Biochemist: The target is a BLUF domain-containing protein from Sphingomonas: MQIIIYISRAKQNFTSGDLADLRDLADARNRSEDITGLLLSDGTRFIQALEGDAAAVQTVMDRIAKDPRHNNISYFRPITTNYRQFGKWTTEYLDERDLCEGRGFFDCVMRHVADVECDSIKAAFIGFAALSLSR

The starting binder is a nanobody: QVQLVETGGGLVQPGGSLRLSCTASGFTFSSFGMHWVRQAPGKGLEWLSGINGGGSRTFYADSVKGRFTISRDNAKNTLYLQMNSLQPDDTAVYFCAKVDDLEVKEIEIYWGQGTQVTVSS

The predicted pose of the binder on its target:
């Protein structure tokens, strides 16, 4: 399996309604391409993990890179695993604009990767939560 | 090149205390938030605490809140973790961590080699 993880900056005035629209569109496409993973937002930034076949993951990432709802995309080093880290999960969105007062937000983020065994994936989500705290 | 070196681990009895240090070099220490994470034997990484670059804001995981205190001395490029009321579940390798700014295209997370903390009677 190939895993691409990125962090990006959401467009100005990104809302929970925008997240719901994005979730509905991405869920249908990712399901058809057998892509599992996770999408989280704190209202300012996104972090997304895309897991699947290397060609499918790259195709989806190319579409995401052109999406006008975000910019300033920064990538973690690509990860290859012998088995799926996200199981049967489709891409899910969590709107964390209802701030968890820093520490609660970290706990929220880490719960979404609790069953992930790969430390590089956990580290990426720790990094995302860390950037959110520097606000 | 970014370097982080953790020290201060050791063997301690339940209820005991330890103070960990992390000496940083290769970047402008005061410009970055810093974090403590741990990894228990056979388990994944667990975030414990964070502190902003100036040291004015601190954050804690629920599992350590009230027992652990993060601090920094920017003049010494050193991050600290005071750990009190230690229990066997706190047994782990402890790492300090620095995350790259988003202005880079490829993000890295930097860790030290870690320091072992063992809590047992």
């Amino acid at each position: 399996m190939q895993i691409i993880i990125y962090i990006s900056r959401a467009k100005q005035n990104f809302t929970s309604g925008d997240l719901a629209d994005l979730r509905d569109l991405a869920d249908a496409r990712n399901r058809s391409e057998d892509i599992t993973g996770l999408l989280l937002s704190d209202g300012t930034r996104f972090i997304q993990a895309l897991e699947g076949d290397a060609a499918a993951v790259q195709t989806v990432m190319d579409r995401i890179a052109k999406d006008p709802r975000h910019n300033n995309i920064s990538y973690f080093r690509p990860i290859t695993t012998n088995y799926r880290q996200f199981g049967k999960w489709t891409t899910e969105y969590l709107d964390e604009r209802d701030l968890c007062e820093g520490r609660g937000f970290f706990d929220c983020v880490m719960r979404h990767v609790a069953d992930v065994e790969c430390d590089s994936i956990k580290a990426a989500f720790i990094g995302f939560a860390a950037l959110s705290l520097s606000r | 090149q970014v370097q982080l070196v953790e020290t201060g681990g050791g063997l301690v009895q339940p209820g005991g205390s330890l103070r960990l240090s992390c000496t940083a070099s290769g970047f402008t220490f005061s410009s970055f938030g810093m974090h403590w994470v741990r990894q228990a034997p056979g388990k994944g990484l667990e975030w414990l605490s964070g502190i902003n670059g100036g040291g004015s804001r601190t954050f804690y995981a629920d599992s350590v809140k009230g027992r652990f205190t993060i601090s920094r001395d920017n003049a010494k490029n050193t991050l600290y973790l005071q750990m009190n009321s230690l229990q066997p579940d706190d047994t782990a390798v402890y790492f300090c961590a620095k995350v790259d700014d988003l202005e880079v295209k490829e993000i890295e997370i930097y860790w030290g080699q870690g320091t072992q903390v063992t809590v047992s009677s």

Where do they meet?

Structural biologist: Numbering each chain sequentially, without an antibody scheme, the binder's framework lies against the target's helical residues F106, D119, A123 and I126. CDR3 follows the target's S74–R77 loop and reaches target I7, R45 and L131. Structures and outcomes are computed, not measured, and reflect a model's assessment of each interface.

Biochemist: Call the running best the reference, beginning with this nanobody. What do V99D and L102V do in CDR3?

Structural biologist: Predicted binding drops sharply. In the reference, V99 rests on target G127, and L102 touches target I7, R45 and L131. Adding charge and shortening the leucine could disturb that packing, but the mutant cannot be placed reliably enough to tell.

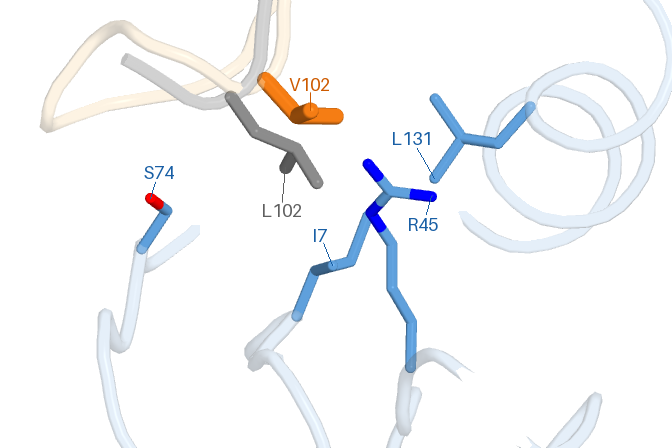
Binder edit L102V near target I7, R45, S74 and L131, with the old side chain gray, the new one orange and target residues blue. Throughout, dashed lines are the polar contacts of just the one model drawn; the description keeps to bonds found in a majority of the models.

Biochemist: How about R57D with I109Q?

Structural biologist: The modelled interaction gets weaker. R57 in CDR2 normally hydrogen-bonds to the backbone of target R135, and I109 in CDR3 meets target F76 and A123. Glutamine may suit that nonpolar patch poorly, though the mutant's pose is uncertain and either edit could be responsible.

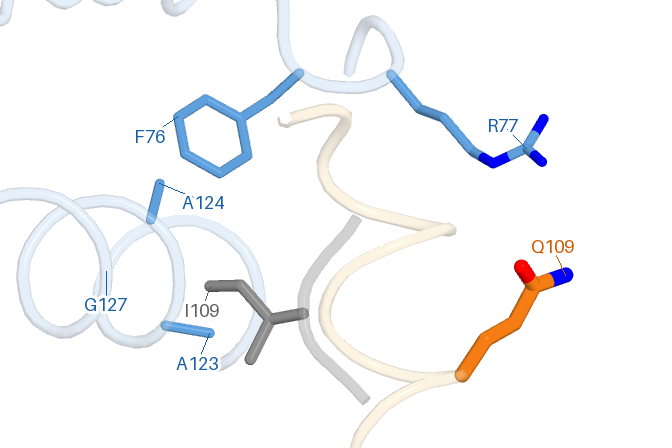
I109Q, laid onto the reference pose, near target F76, A123 and A124.

Biochemist: And G53A with V99D?

Structural biologist: This is expected to be a much weaker binder, and it has no dependable pose. G53 in CDR2 has no steady target contact to lose. Both steep drops share V99D, making it a suspect in this sequence background, but neither isolates it.

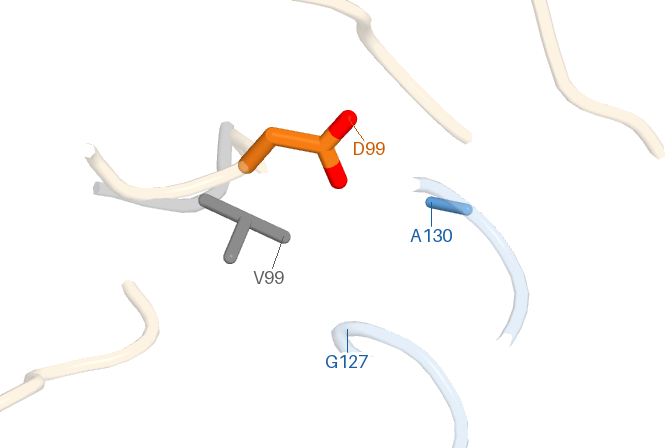
V99D beside target G127 and A130.

Biochemist: What if V99D comes with L102I?

Structural biologist: Computed binding again goes far down. Isoleucine preserves leucine's size and hydrophobicity, so suspicion stays on replacing the valine beside target G127. Without a trustworthy pose, the mechanism remains open.

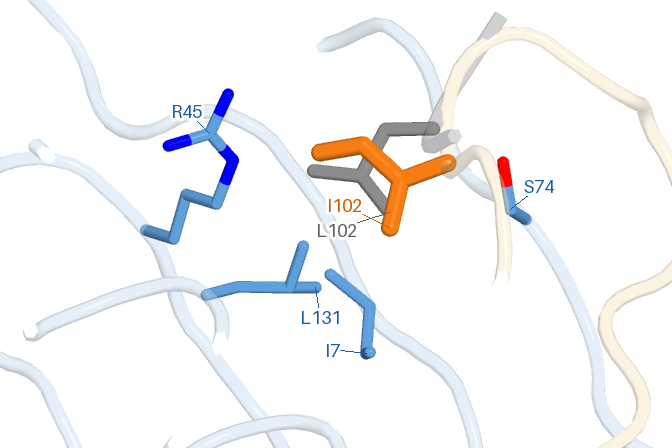
L102I among target I7, R45, S74 and L131.

Biochemist: What does E106Y do alone?

Structural biologist: Predicted binding is greatly improved. This CDR3 glutamate only grazes target Y75, whereas tyrosine packs against it, plausibly because a ring offers another ring more surface. The gain comes despite losing R57's hydrogen bond and a salt bridge from binder D62 to target R103. This mutant becomes the reference.

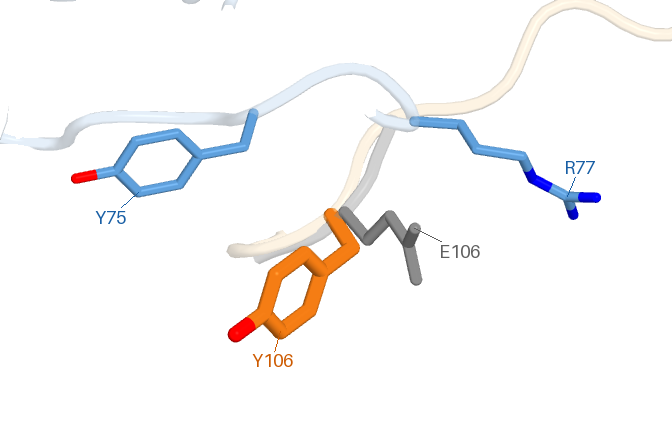
E106Y beside target Y75 and R77.

Biochemist: On that reference, what about G53A and V99E?

Structural biologist: The modelled interaction gets stronger, and both edits carry forward. A53 finds no steady partner, but E99 trades valine's contact with target G127 for a hydrogen bond to target S134. Glutamate's reach to that serine may help, though binder R57 also regains its bond, and binder W47 and W111 add packing.

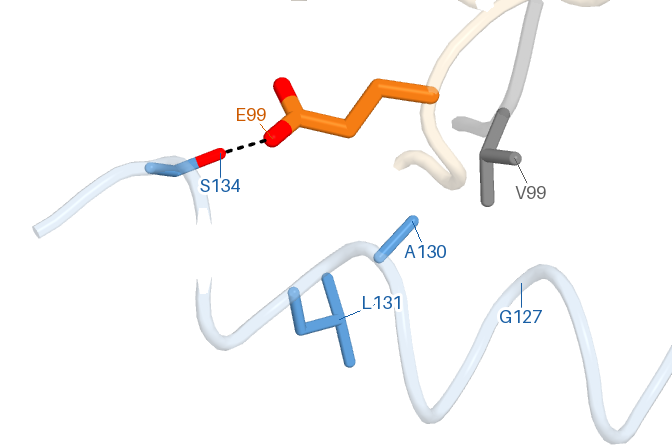
V99E with target G127, A130, L131 and S134.

Biochemist: How do F59V and I107L fare?

Structural biologist: Predicted binding is essentially unchanged, so the reference stays. In CDR2, V59 keeps phenylalanine's contact with target L133 and adds target F106. In CDR3, L107 lies along target S74, Y75 and F76 as isoleucine does, preserving the backbone hydrogen bond to Y75.

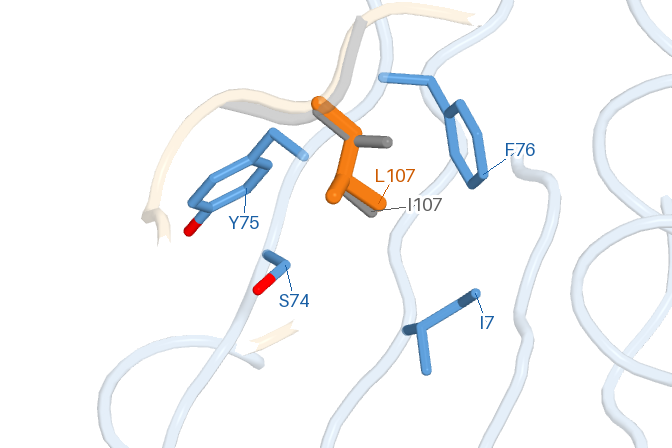
I107L against target I7, S74, Y75 and F76.

Biochemist: And D100S with I107W, both in CDR3?

Structural biologist: Computed binding goes down. D100 only skims a largely hydrophobic target patch, and serine touches less still. Tryptophan adds contacts with target I7 and A124, but binder L102 loses its hold on target R45 and S74. The bulky ring may unsettle its neighbours.

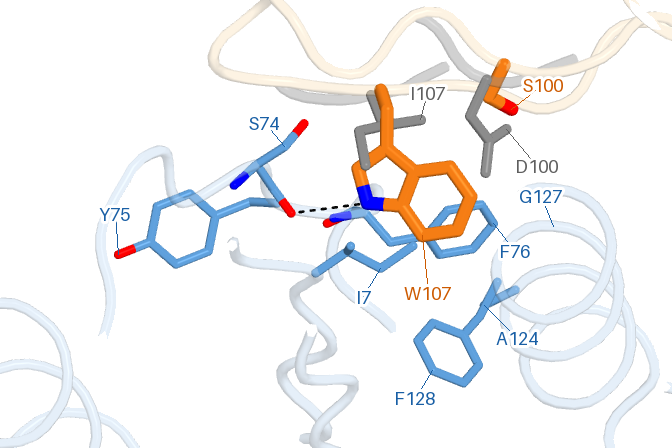
I107W and D100S near target I7, S74, F76 and A124.

Biochemist: What happens with L102V and I107F?

Structural biologist: The modelled interaction gets far weaker. V102 keeps target L131 and the backbone bond to target S74, but no longer reaches target I7 or R45. F107 trades packing on target Y75 for I7. Valine may be too short, though the larger ring could share the blame.

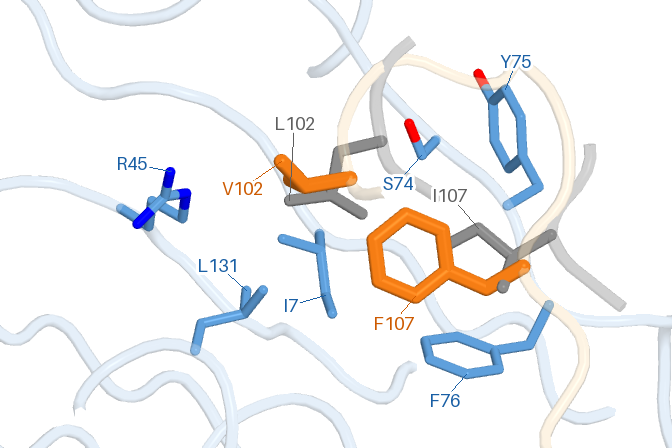
I107F and L102V near target I7, R45, Y75 and L131.

Biochemist: What about V104S and K105A?

Structural biologist: Predicted binding is greatly reduced, with no reliable pose. In the reference, these CDR3 residues bond through their backbones to target S74 and Y75, and K105 also leans on Y75. Serine and alanine could make the same backbone bonds, so the original side chains may supply packing or loop shape.

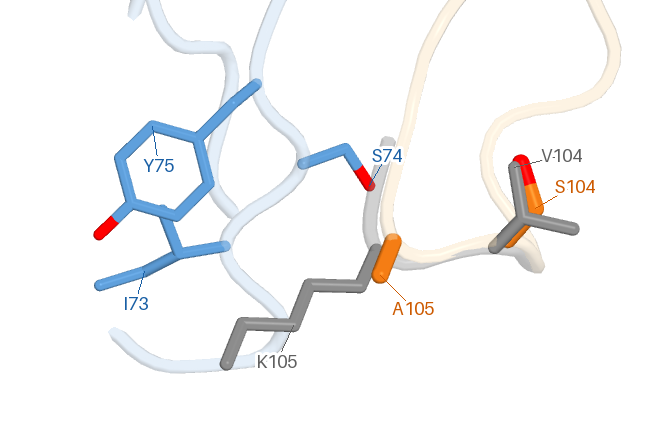
K105A and V104S along target I73, S74 and Y75.

Biochemist: And E99D by itself?

Structural biologist: Computed binding holds about level, and the reference keeps E99. The shorter aspartate gives up the hydrogen bond to target S134 and settles against target L131. That bond therefore seems dispensable, and the earlier V99D losses cannot mean aspartate never fits here.

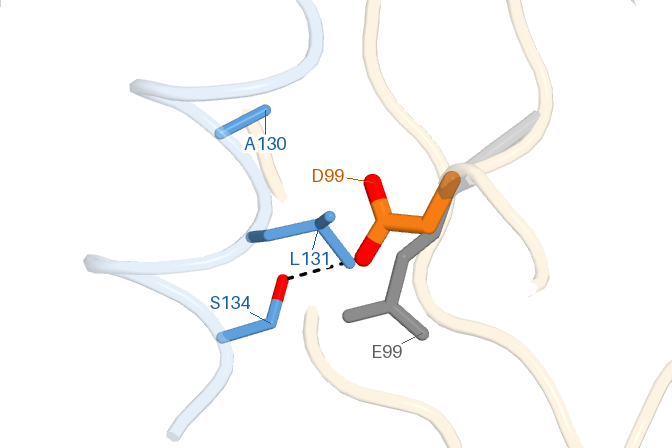
E99D beside target A130, L131 and S134.

Biochemist: What does K105E do together with I107W?

Structural biologist: That mutant is expected to be a far weaker binder. E105 keeps its backbone bond to target Y75 but loses lysine's packing there. W107 extends to target A124 and G127, while binder V37 and L45 lose contact with target I126. Tryptophan again coincides with losses elsewhere, although the charge reversal may also matter.

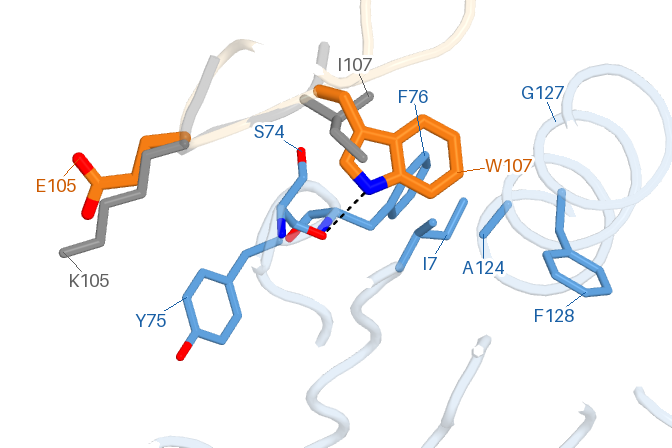
I107W and K105E near target Y75, F76, A124 and G127.

Biochemist: How about E108K and I109L?

Structural biologist: Computed binding falls steeply. In the reference, E108 forms a salt bridge with target R77, and I109 nestles against target F76, A123 and A124. Lysine would face a like charge, and leucine branches differently. Either could hurt, but the mutant's placement is too uncertain to say.

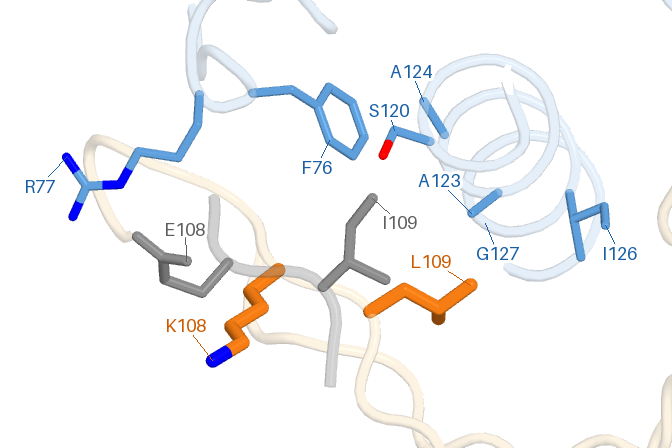
I109L and E108K near target F76, R77, A123 and A124.

Biochemist: And R57E with I107M?

Structural biologist: Predicted binding is about the same, leaving the reference in place. E57 loses the bond to target R135, suggesting that it contributes little. Flexible, nonpolar M107 keeps isoleucine's contacts along the target loop and adds target I7.

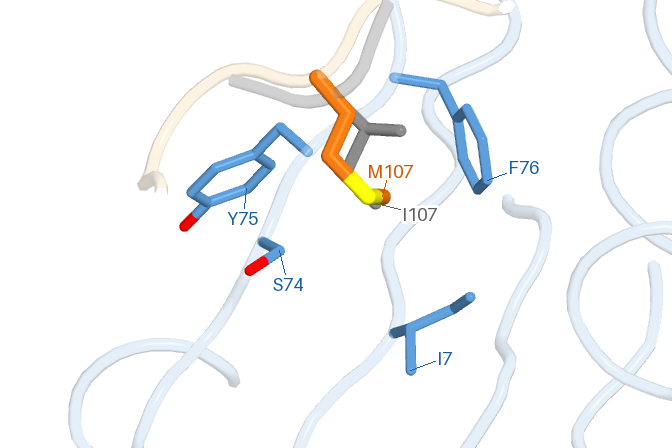
I107M against target I7, S74, Y75 and F76.

Biochemist: What about F59Y with I107L?

Structural biologist: The modelled interaction hardly changes, so neither edit is kept. Y59 still rests on target L133 and adds a hydrogen bond to its backbone, perhaps offset by binder R57 losing its own bond. L107 again reproduces isoleucine's contacts.

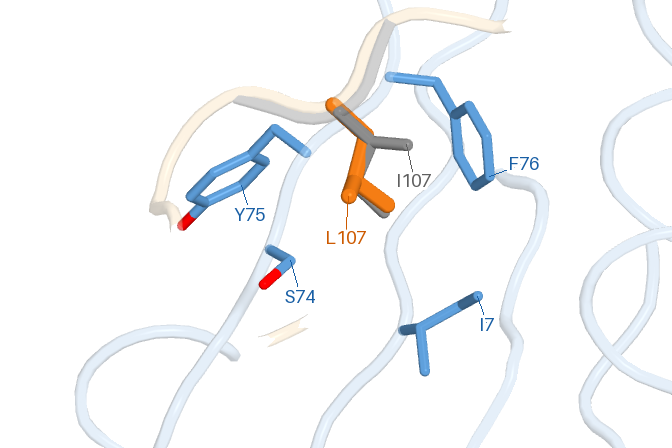
I107L beside target I7, S74, Y75 and F76.

Biochemist: What do D100F and L102I do?

Structural biologist: Computed binding goes up, making this the reference. Where aspartate merely brushes the surface, F100 packs against target I7, F76, A124 and G127. I102 retains leucine's contacts. Covering that nonpolar patch with a ring is the likelier cause, although the edits come together. Some framework contacts disappear, including binder Q39's hydrogen bond to target D119.

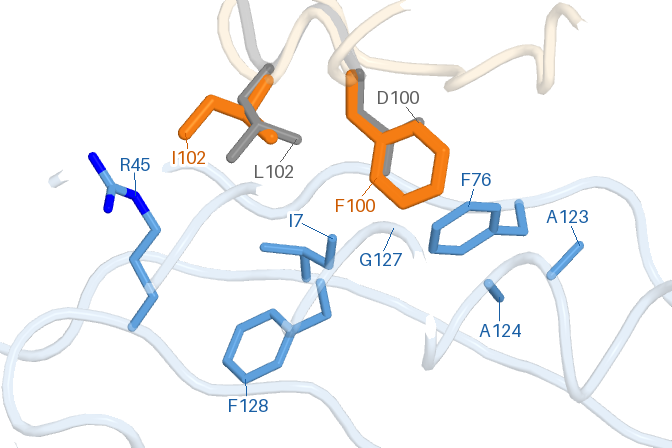
L102I and D100F among target I7, R45, F76, A124 and G127.

Biochemist: How do I102Y and Y106M compare with that?

Structural biologist: Predicted binding is reduced. Y102 gains a hydrogen bond to target R45 but loses target I7. M106 keeps target Y75 and adds F76 and R77. Perhaps these additions cannot replace aliphatic packing at 102 or a ring at 106; the contacts alone do not settle it.

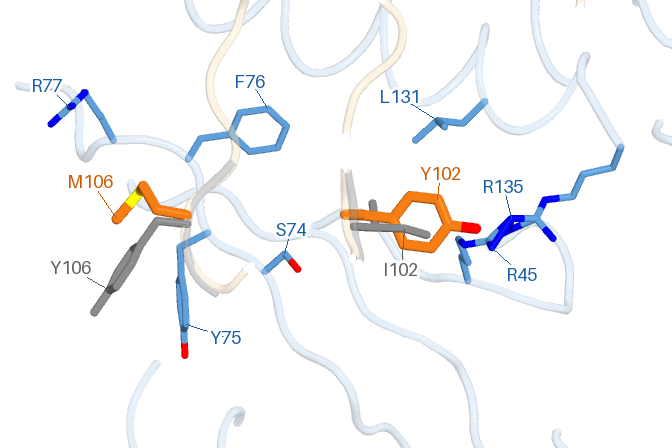
I102Y and Y106M near target R45, Y75, F76, R77 and L131.

Biochemist: And R57K with F100S?

Structural biologist: The modelled interaction gets much weaker. R57 scarcely reaches target R135 in this reference, and lysine has no steady partner. S100 gives up all the phenylalanine's packing and just grazes target L131, so uncovering the hydrophobic patch probably explains most of the loss.

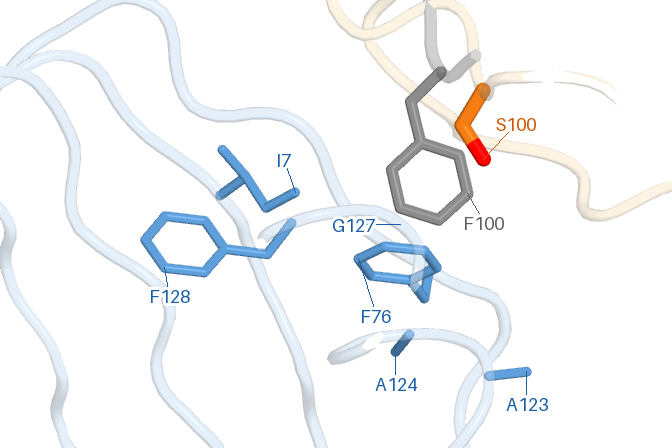
F100S near target I7, F76, A124 and G127.

Biochemist: Which design comes out best overall?

Structural biologist: The one carrying G53A, V99E, D100F, L102I and E106Y, expected to be a far stronger binder than the start, with a confidently predicted interface: QVQLVETGGGLVQPGGSLRLSCTASGFTFSSFGMHWVRQAPGKGLEWLSGINAGGSRTFYADSVKGRFTISRDNAKNTLYLQMNSLQPDDTAVYFCAKEFDIEVKYIEIYWGQGTQVTVSS

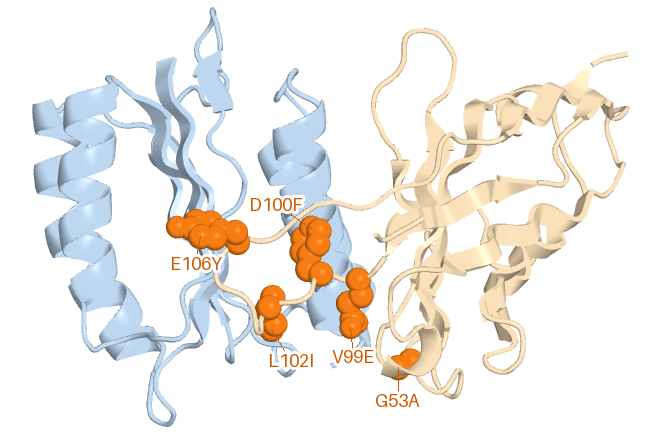
The whole final complex, with the target pale blue, the binder pale orange and side chains that differ from the start as orange spheres.

Biochemist: So what does this target want from a binder?

Structural biologist: The predictions favor a CDR3 whose backbone bonds to target S74 and Y75 while its side chains cover the neighbouring nonpolar surface. That means an aromatic at 100 against target I7 and F76, tyrosine at 106 against target Y75, leucine or isoleucine at 102, and isoleucine, leucine or methionine at 107. They also favor keeping binder V104, K105 and I109, with E108 opposite target R77. Framework L45, W47 and W111 rest on the target's helices, while binder positions 57 and 59 allow some variety, and 99 accepts either acid in the improved background.

They disfavor small polar residues at 100, valine at 102, large rings at 107 and charge reversals at 105 or 108, though each of those warnings comes from paired edits.